Design review of a minibinder against a DUF1801 domain-containing protein

Target, from Microcella daejeonensis: MSADEVEGFIAGLPAPQRETMAALCAVIRGSDARLTESIAWGAPSFSLDDHLFTTGIDRRSGRVRLVLHSGARSTLAMRGRIDDATGMLEWKSDDRAVLHLADAAGVEAAQPALTALLREWVAAVGKGPAPEAGVEQGGASGDPA

Starting binder, 63 residues: QELSDDEVEDEYQTEFMFILMRAEARGLSDAEIEAVLRRYAAGMSPSIQRYVRRFIRRHIYRR

The predicted pose of the binder on its target:
């Protein structure tokens, strides 16, 4: 079972990183019961159809990193869809963002906002690409095509 | 100022992860993925070029 693989990975971490990663993974699990977990790219990663929330550990600082994305087969413009309750996202492109957590206390302090962010991310991915222009009676702005 | 190997990894792992992930989804071969990663890093510092070689070894060739 992939959850055993993630637990084994976490158990092998040094204590500060172990506590932080365990806390982060628990928050991610609690955000949506449909998520499955595995080790991908050397760390815990959480998926629905494809990977959404991929963790990592910065080697120099020991900070835990979380990458929010929509996997390999879709380039969803997430930046325009997400109202970031954490205020911690660093957008790397329109379709992916990163945040960092220094320790387990930081995860616990951020937990309500992080849970809200992750739930919002899942919901936005579930909606897929934006609806066709002209579905609503409000008319679109004049963006170039 | 050249970053240490750990600093380079911290700054670039996520970007190389996405390049790899997307190339795999397109069905690129291991050799094609290696070429994409090396091309991305071309012109970057020697430490970044050392890191991309380690990344390729670890994640494409599993060594």
């Amino acid at each position: 079972m992939s959850a055993d693989e993630v637990e084994g990975f976490i158990a092998g971490l040094p204590a500060p990183q172990r506590e932080t990663m365990a806390a982060l993974c628990a928050v991610i699990r609690g955000s949506d019961a449909r998520l499955t977990e595995s080790i991908a790219w050397g760390a815990p990663s959480f998926s629905l159809d494809d990977h959404l929330f991929t963790t990592g550990i910065d080697r120099r600082s020991g900070r835990v990193r979380l990458v929010l994305h929509s996997g390999a087969r879709s380039t969803l413009a997430m930046r325009g869809r997400i109202d970031d309750a954490t205020g911690m996202l660093e957008w790397k492109s329109d379709d992916r963002a990163v945040l960092h957590l220094a320790d387990a206390a930081g995860v616990e302090a951020a937990q309500p906002a992080l849970t809200a962010l992750l739930r919002e991310w899942v919901a936005a991915v579930g909606k897929g690409p934006a609806p066709e222009a002209g579905v609503e009676q409000g008319g679109a702005s004049g963006d170039p095509a | 100022q050249e970053l240490s190997d750990d600093e380079v990894e911290d700054e670039y792992q996520t970007e190389f992860m996405f390049i790899l992930m997307r190339a795999e989804a397109r069905g690129l071969s291991d050799a094609e993925i290696e070429a994409v990663l090396r091309r991305y890093a071309a012109g970057m510092s020697p430490s970044i070029q050392r890191y991309v070689r380690r990344f390729i070894r670890r994640h494409i060739y599993r060594r």

The site combined strand residues of the target (D58, R65, V67, H69, R96) with loops carrying W41, R59, R60, D95 and the stretch from S70 to T75. The binder's first helix lay across it, with its acidic early turns facing target R59 and R60 and its middle facing target V67 and W41. The third helix also reached W41. All structures and changes in binding described here were computational predictions, not observations. Each step mutated the baseline, meaning the best design up to that point.

Step 1, Q13F+H59F, was expected to help. In the first helix, F13 lay against target R65, to which glutamine had hydrogen bonded. In the third, F59 kept histidine's contact with target W41. Binder R58 also ceased to sit near the like charge of target R59. Neither mutation could be credited alone, and both entered the baseline.

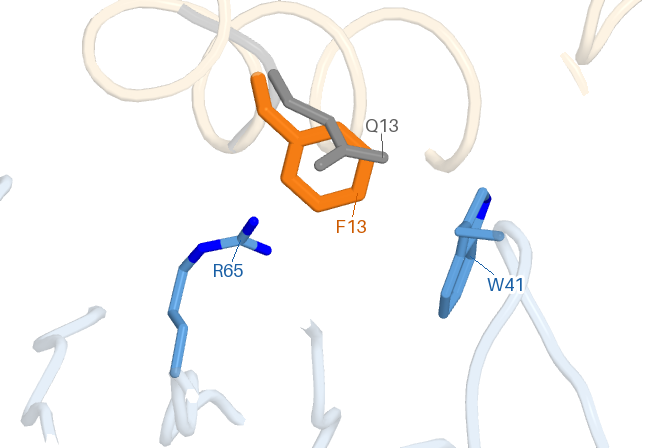
Q13F beside target W41 and R65, with the old side chain gray, the new one orange and target residues blue. In every panel, a dashed line is a polar contact in that particular model; the discussion ignores those that don't recur across predictions.

Step 2, D10E+F18Y, was expected to hurt badly. Binder D10 had hydrogen bonded to the backbone of target R59 and R60, whereas the longer glutamate paired with target R63. Y18 gained a hydrogen bond to target D95 but lost phenylalanine's contacts with V67 and H69. Either exchange could have been costly, and neither was kept.

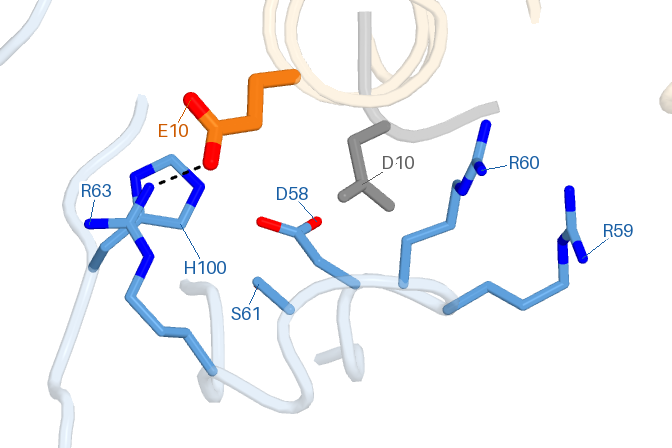
D10E among target D58, R59, R60, S61, R63 and H100.

In step 3, E15K+R22S was expected to hurt severely. The pair removed the side chains behind the salt bridges from binder E15 to target R96 and from binder R22 to target D95. The variant could not be placed reliably on the target, so lost charge pairing was only a plausible explanation.

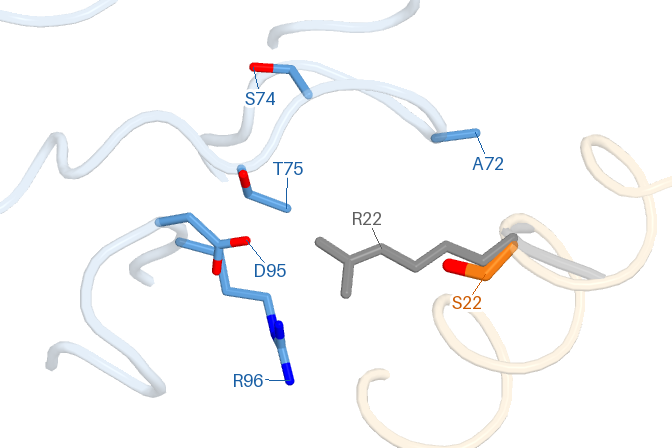
R22S overlaid on the earlier pose, with target A72, S74, T75, D95 and R96.

M17V, alone in step 4, was expected to hurt and was set aside. From the middle of the first helix, methionine had touched target W41 and T54. The shorter valine reached only W41, probably leaving that surface less well filled.

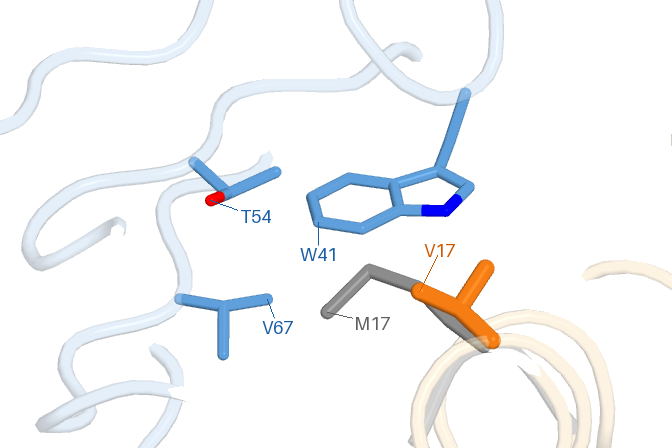
M17V near target W41, T54 and V67.

Step 5 tried F13M+E15D, which was also expected to hurt. M13 rested on target W41, where phenylalanine had rested on R65, and D15 preserved the salt bridge to target R96 with a shorter reach. Altered packing or a strained bridge might have been responsible.

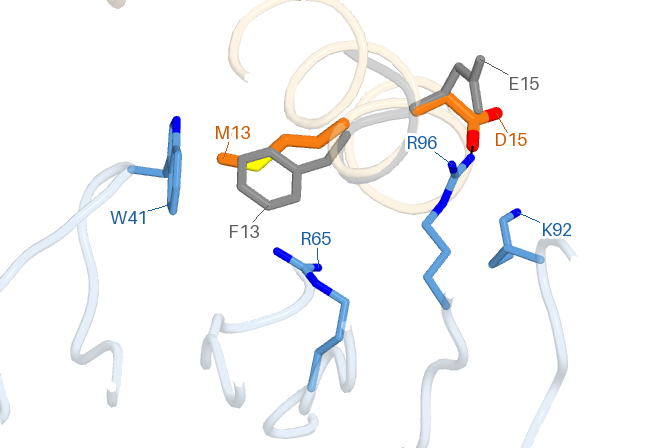
F13M+E15D with target W41, R65, K92 and R96.

Step 6, L3M+M17V+L20H, was expected to help and became the baseline. H20 hydrogen bonded to target W41, which leucine had only grazed. V17 again lacked the contact with target T54, and position 3, in a binder loop, had no lasting partner before or after. The pose shifted: binder D10 gained a salt bridge to target R65 and binder F13 reached target V67, while binder F18 left target V67 and H69. Since valine alone had been unfavorable, the new hydrogen bond was an attractive explanation, though H20 was not tested separately.

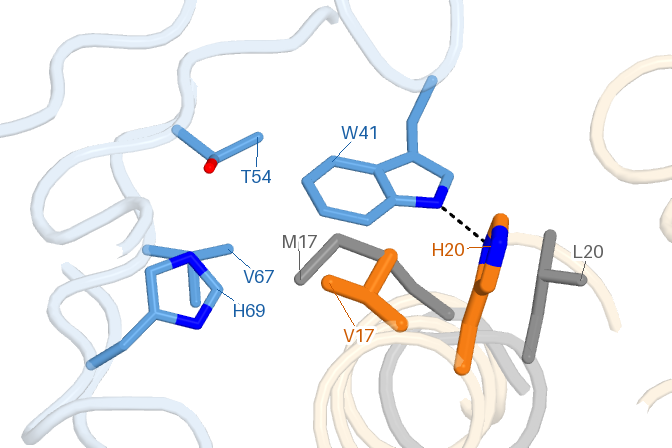
M17V and L20H with target W41, T54, V67 and H69.

D10Y+T14L+V17T, in step 7, was expected to hurt greatly. Y10 lay against target D58 and H100, without aspartate's backbone hydrogen bonds or its bridge to target R65. L14 still touched target V67, and T17 still touched target W41, but binder F13 lost target R65 and V67. The contacts pointed toward position 10 without clearing the other mutations.

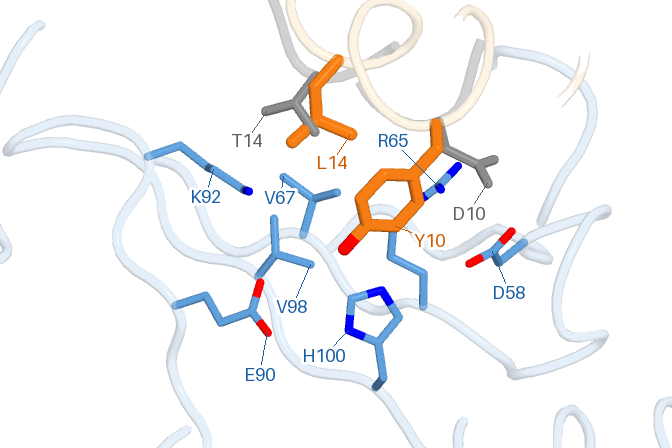
D10Y and T14L with target D58, R65, V67, E90, K92, V98 and H100.

Step 8, M21D+F59R, was expected to hurt badly as well. Binder M21 had nestled among target W41, H51, H69, G71 and A72, and binder F59 had covered target W41 and G42. Charged groups presumably suited these packing roles poorly, but no dependable pose emerged to show how.

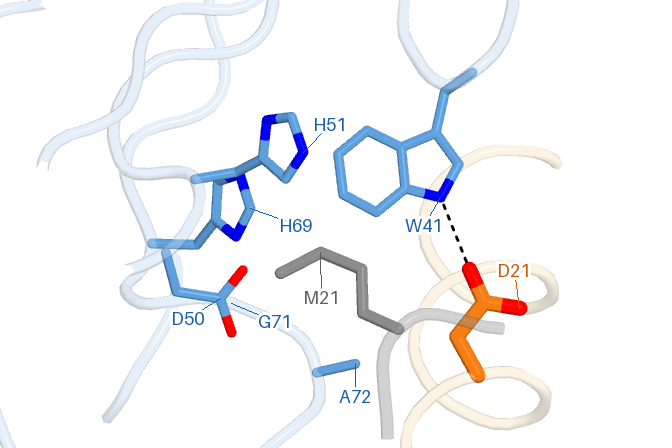
M21D among target W41, D50, H51, H69, G71 and A72.

In step 9, Q1S+R22K+I48V was expected to make little difference, and the baseline stood. K22 kept arginine's contact with target A72 and added hydrogen bonds to the backbone of target A72 and S74, while binder F13 lost target V67. Binder positions 1 and 48 had no stable target contact in either form.

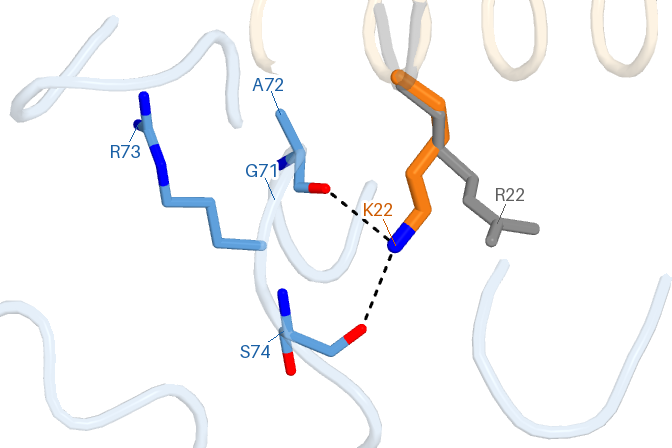
R22K beside target G71, A72, R73 and S74.

Step 10 introduced E9W+V17Y and was expected to hurt considerably. Y17 reached target T54 and hydrogen bonded to it, but W9 gave up glutamate's salt bridge to target R59. The bridges from binder D6 to target R59 and binder D10 to target R65 also disappeared. Damage to this charged network may have outweighed any benefit from tyrosine.

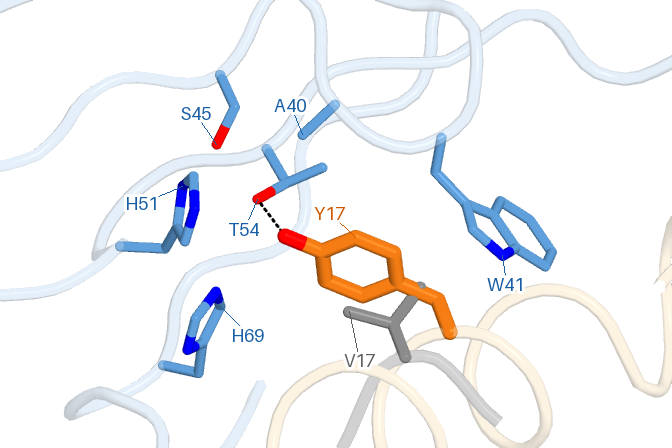
V17Y with target A40, W41, S45, H51, T54 and H69.

On its own in step 11, D10W was expected to hurt badly. Tryptophan leaned on target D58 and H100, losing the hydrogen bonds to the target's R59 and R60 backbone and the bridge to R65. Binder D6 also let go of target R59. Removing an acid from beside target D58 might have looked attractive, but aspartate's polar contacts appeared to be worth much more than that relief.

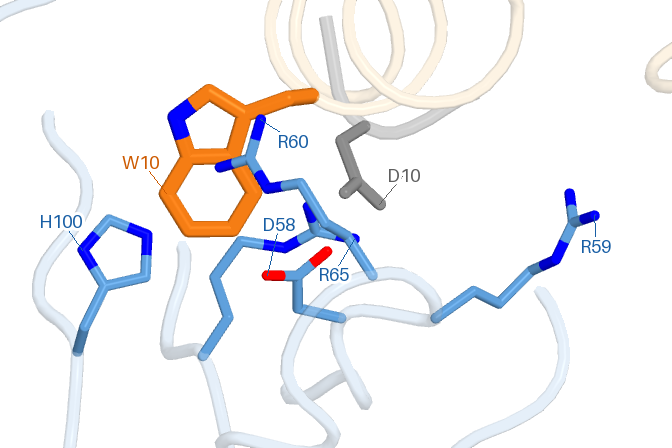
D10W among target D58, R59, R60, R65 and H100.

Step 12, R22A+R58H, was expected to hurt severely. A22 only brushed target A72, against which arginine had packed, and H58 in the third helix lost a marginal contact with target G42. These small contact changes did not explain so large a penalty.

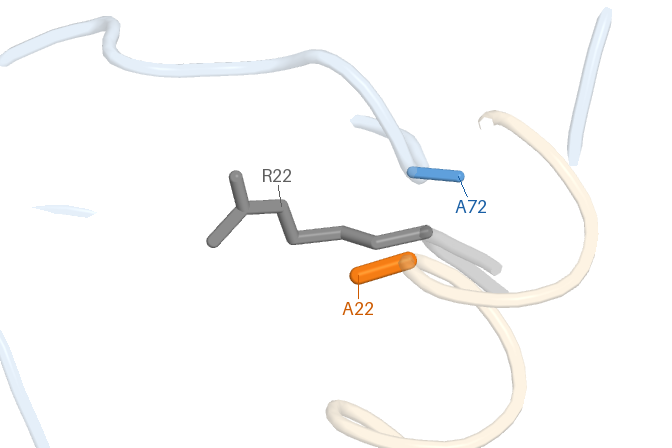
R22A beside target A72.

Step 13 isolated D10E, which was expected to hurt. Glutamate remained near the like charge of target D58 but lost the backbone hydrogen bonds and the bridge to target R65. With charge unchanged, the extra methylene seemed enough to misplace the carboxylate.

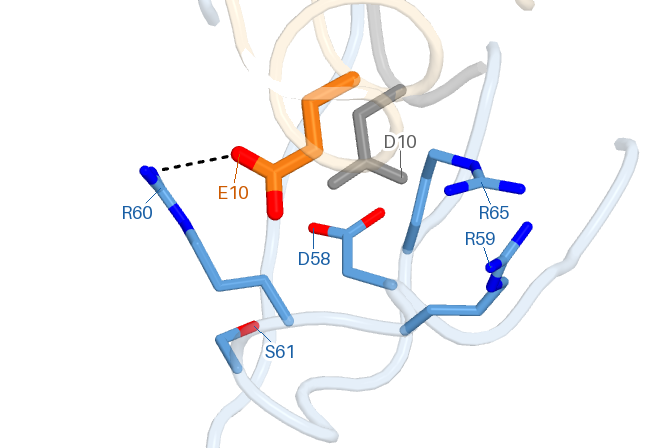
D10E with target D58, R59, R60, S61 and R65.

Q1S+F18S, in step 14, was expected to help and was carried forward. S18 stayed against target R96 and added a hydrogen bond to it, while binder R22 regained its salt bridge to target D95. A small polar residue plausibly suited this charged patch better than a ring that had already lost its other partners. S1 made no lasting target contact, so F18S was the likelier contributor, though it was not isolated.

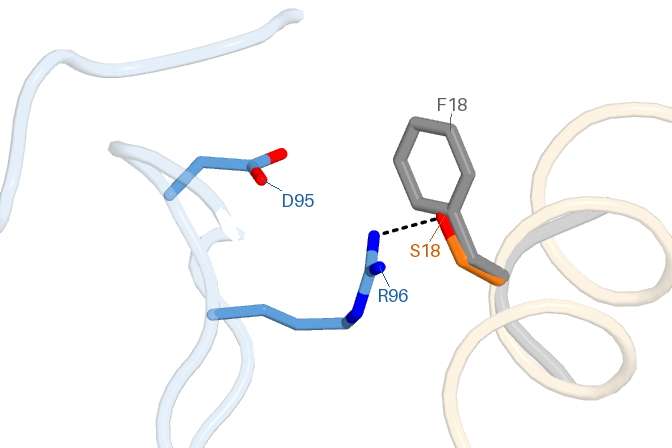
F18S beside target D95 and R96.

Step 15, the reversion F13Q, was expected to help and joined the baseline. Glutamine traded phenylalanine's packing against target W41, R65 and V67 for a hydrogen bond to R65, and binder D10 lost its bridge to that arginine. A polar partner at position 13 apparently served R65 better here. This hinted that H59F had driven step 1, although the pose and neighboring residues had since changed.

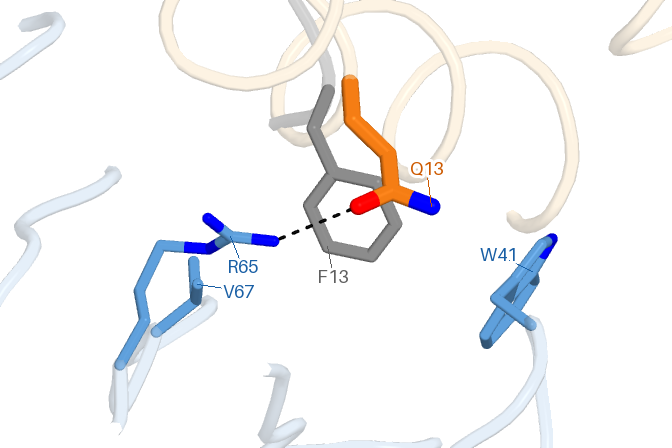
F13Q with target W41, R65 and V67.

In step 16, E7L+E15K+F59L was expected to hurt greatly. L7 and K15 lost the salt bridges to target R60 and R96, respectively, and L59 left target W41 for a glancing contact with R96. The binder adopted a different pose, perhaps because several anchors went at once.

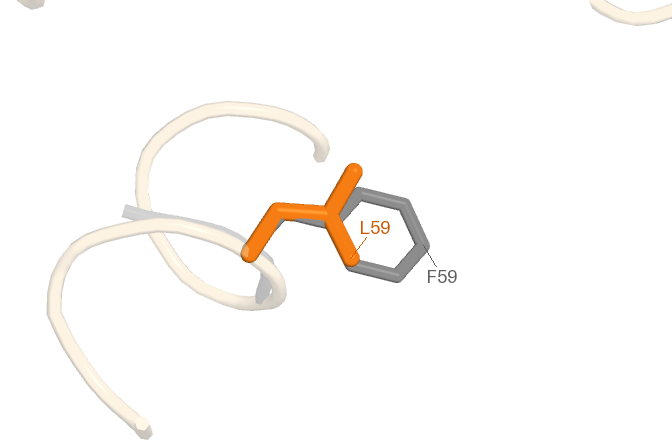
F59L with the old binder overlaid on the new pose and no target residue near enough to draw.

Step 17, D10W+F55W, was expected to hurt badly. W10 spread over target D58, R63, R65 and H100 and made a backbone hydrogen bond with R65, but abandoned the R59 and R60 loop. W55 kept the third helix against target W41, while binder H20 lost its hydrogen bond there. The result agreed with step 11 and left the effect of F55W unresolved.

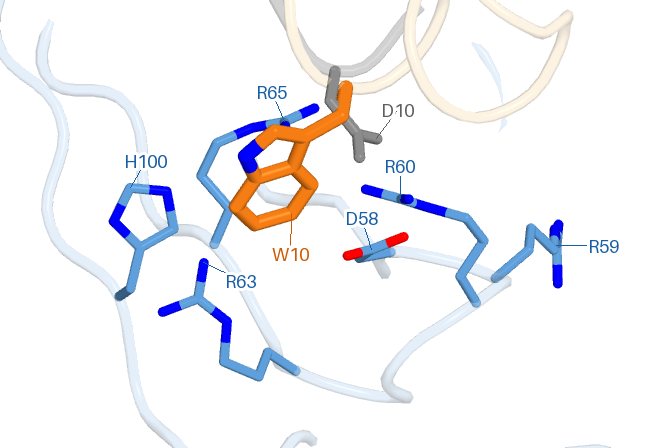
D10W among target D58, R59, R60, R63, R65 and H100.

R22K, alone in step 18, was expected neither to help nor to hurt appreciably, and was not adopted. Lysine retained the contact with target A72, the hydrogen bond to T75 and the bridge to D95. Arginine's further hydrogen bonds to target S70 and the backbone of G71 and S74 therefore seemed dispensable.

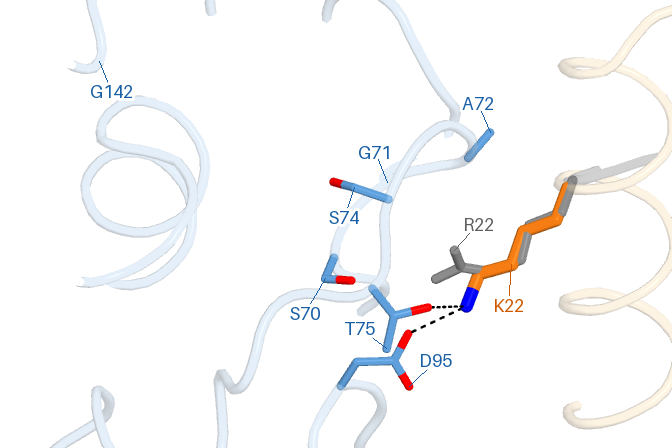
R22K with target S70, G71, A72, S74, T75 and D95.

The best design came from step 15. It carried Q1S+L3M+M17V+F18S+L20H+H59F and was predicted, with a confidently modelled interface, to bind far better than the start.

Final binder: SEMSDDEVEDEYQTEFVSIHMRAEARGLSDAEIEAVLRRYAAGMSPSIQRYVRRFIRRFIYRR

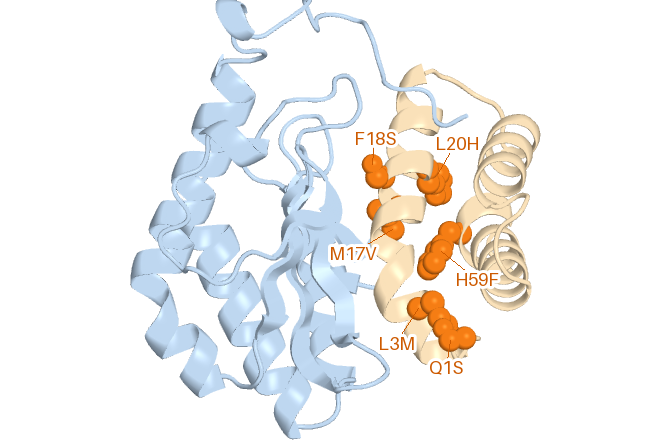
The final complex, with the target pale blue, the binder pale orange and side chains that differ from the start as orange spheres.

Overall, the predictions favored an acidic first helix, with binder D6 and E9 paired to target R59, E7 and E11 to target R60, and E15 to target R96. The clearest preference was for aspartate at position 10, hydrogen bonded to the target's loop backbone. Glutamate and tryptophan each fared worse there as single mutations. In the final pose, polar Q13 and S18 were preferred to phenylalanine opposite target R65 and R96, with firmer evidence for Q13. Position 22 accepted either arginine or lysine near target D95.

Around target W41, the favored arrangement combined binder V17 and M21, a hydrogen bond from H20, and aromatic F55 and F59, although valine was part of a gain only alongside L3M and L20H. The combined mutations argued, less directly, against charging positions 21 and 59, shortening position 22, or removing the acids that faced the target's arginines.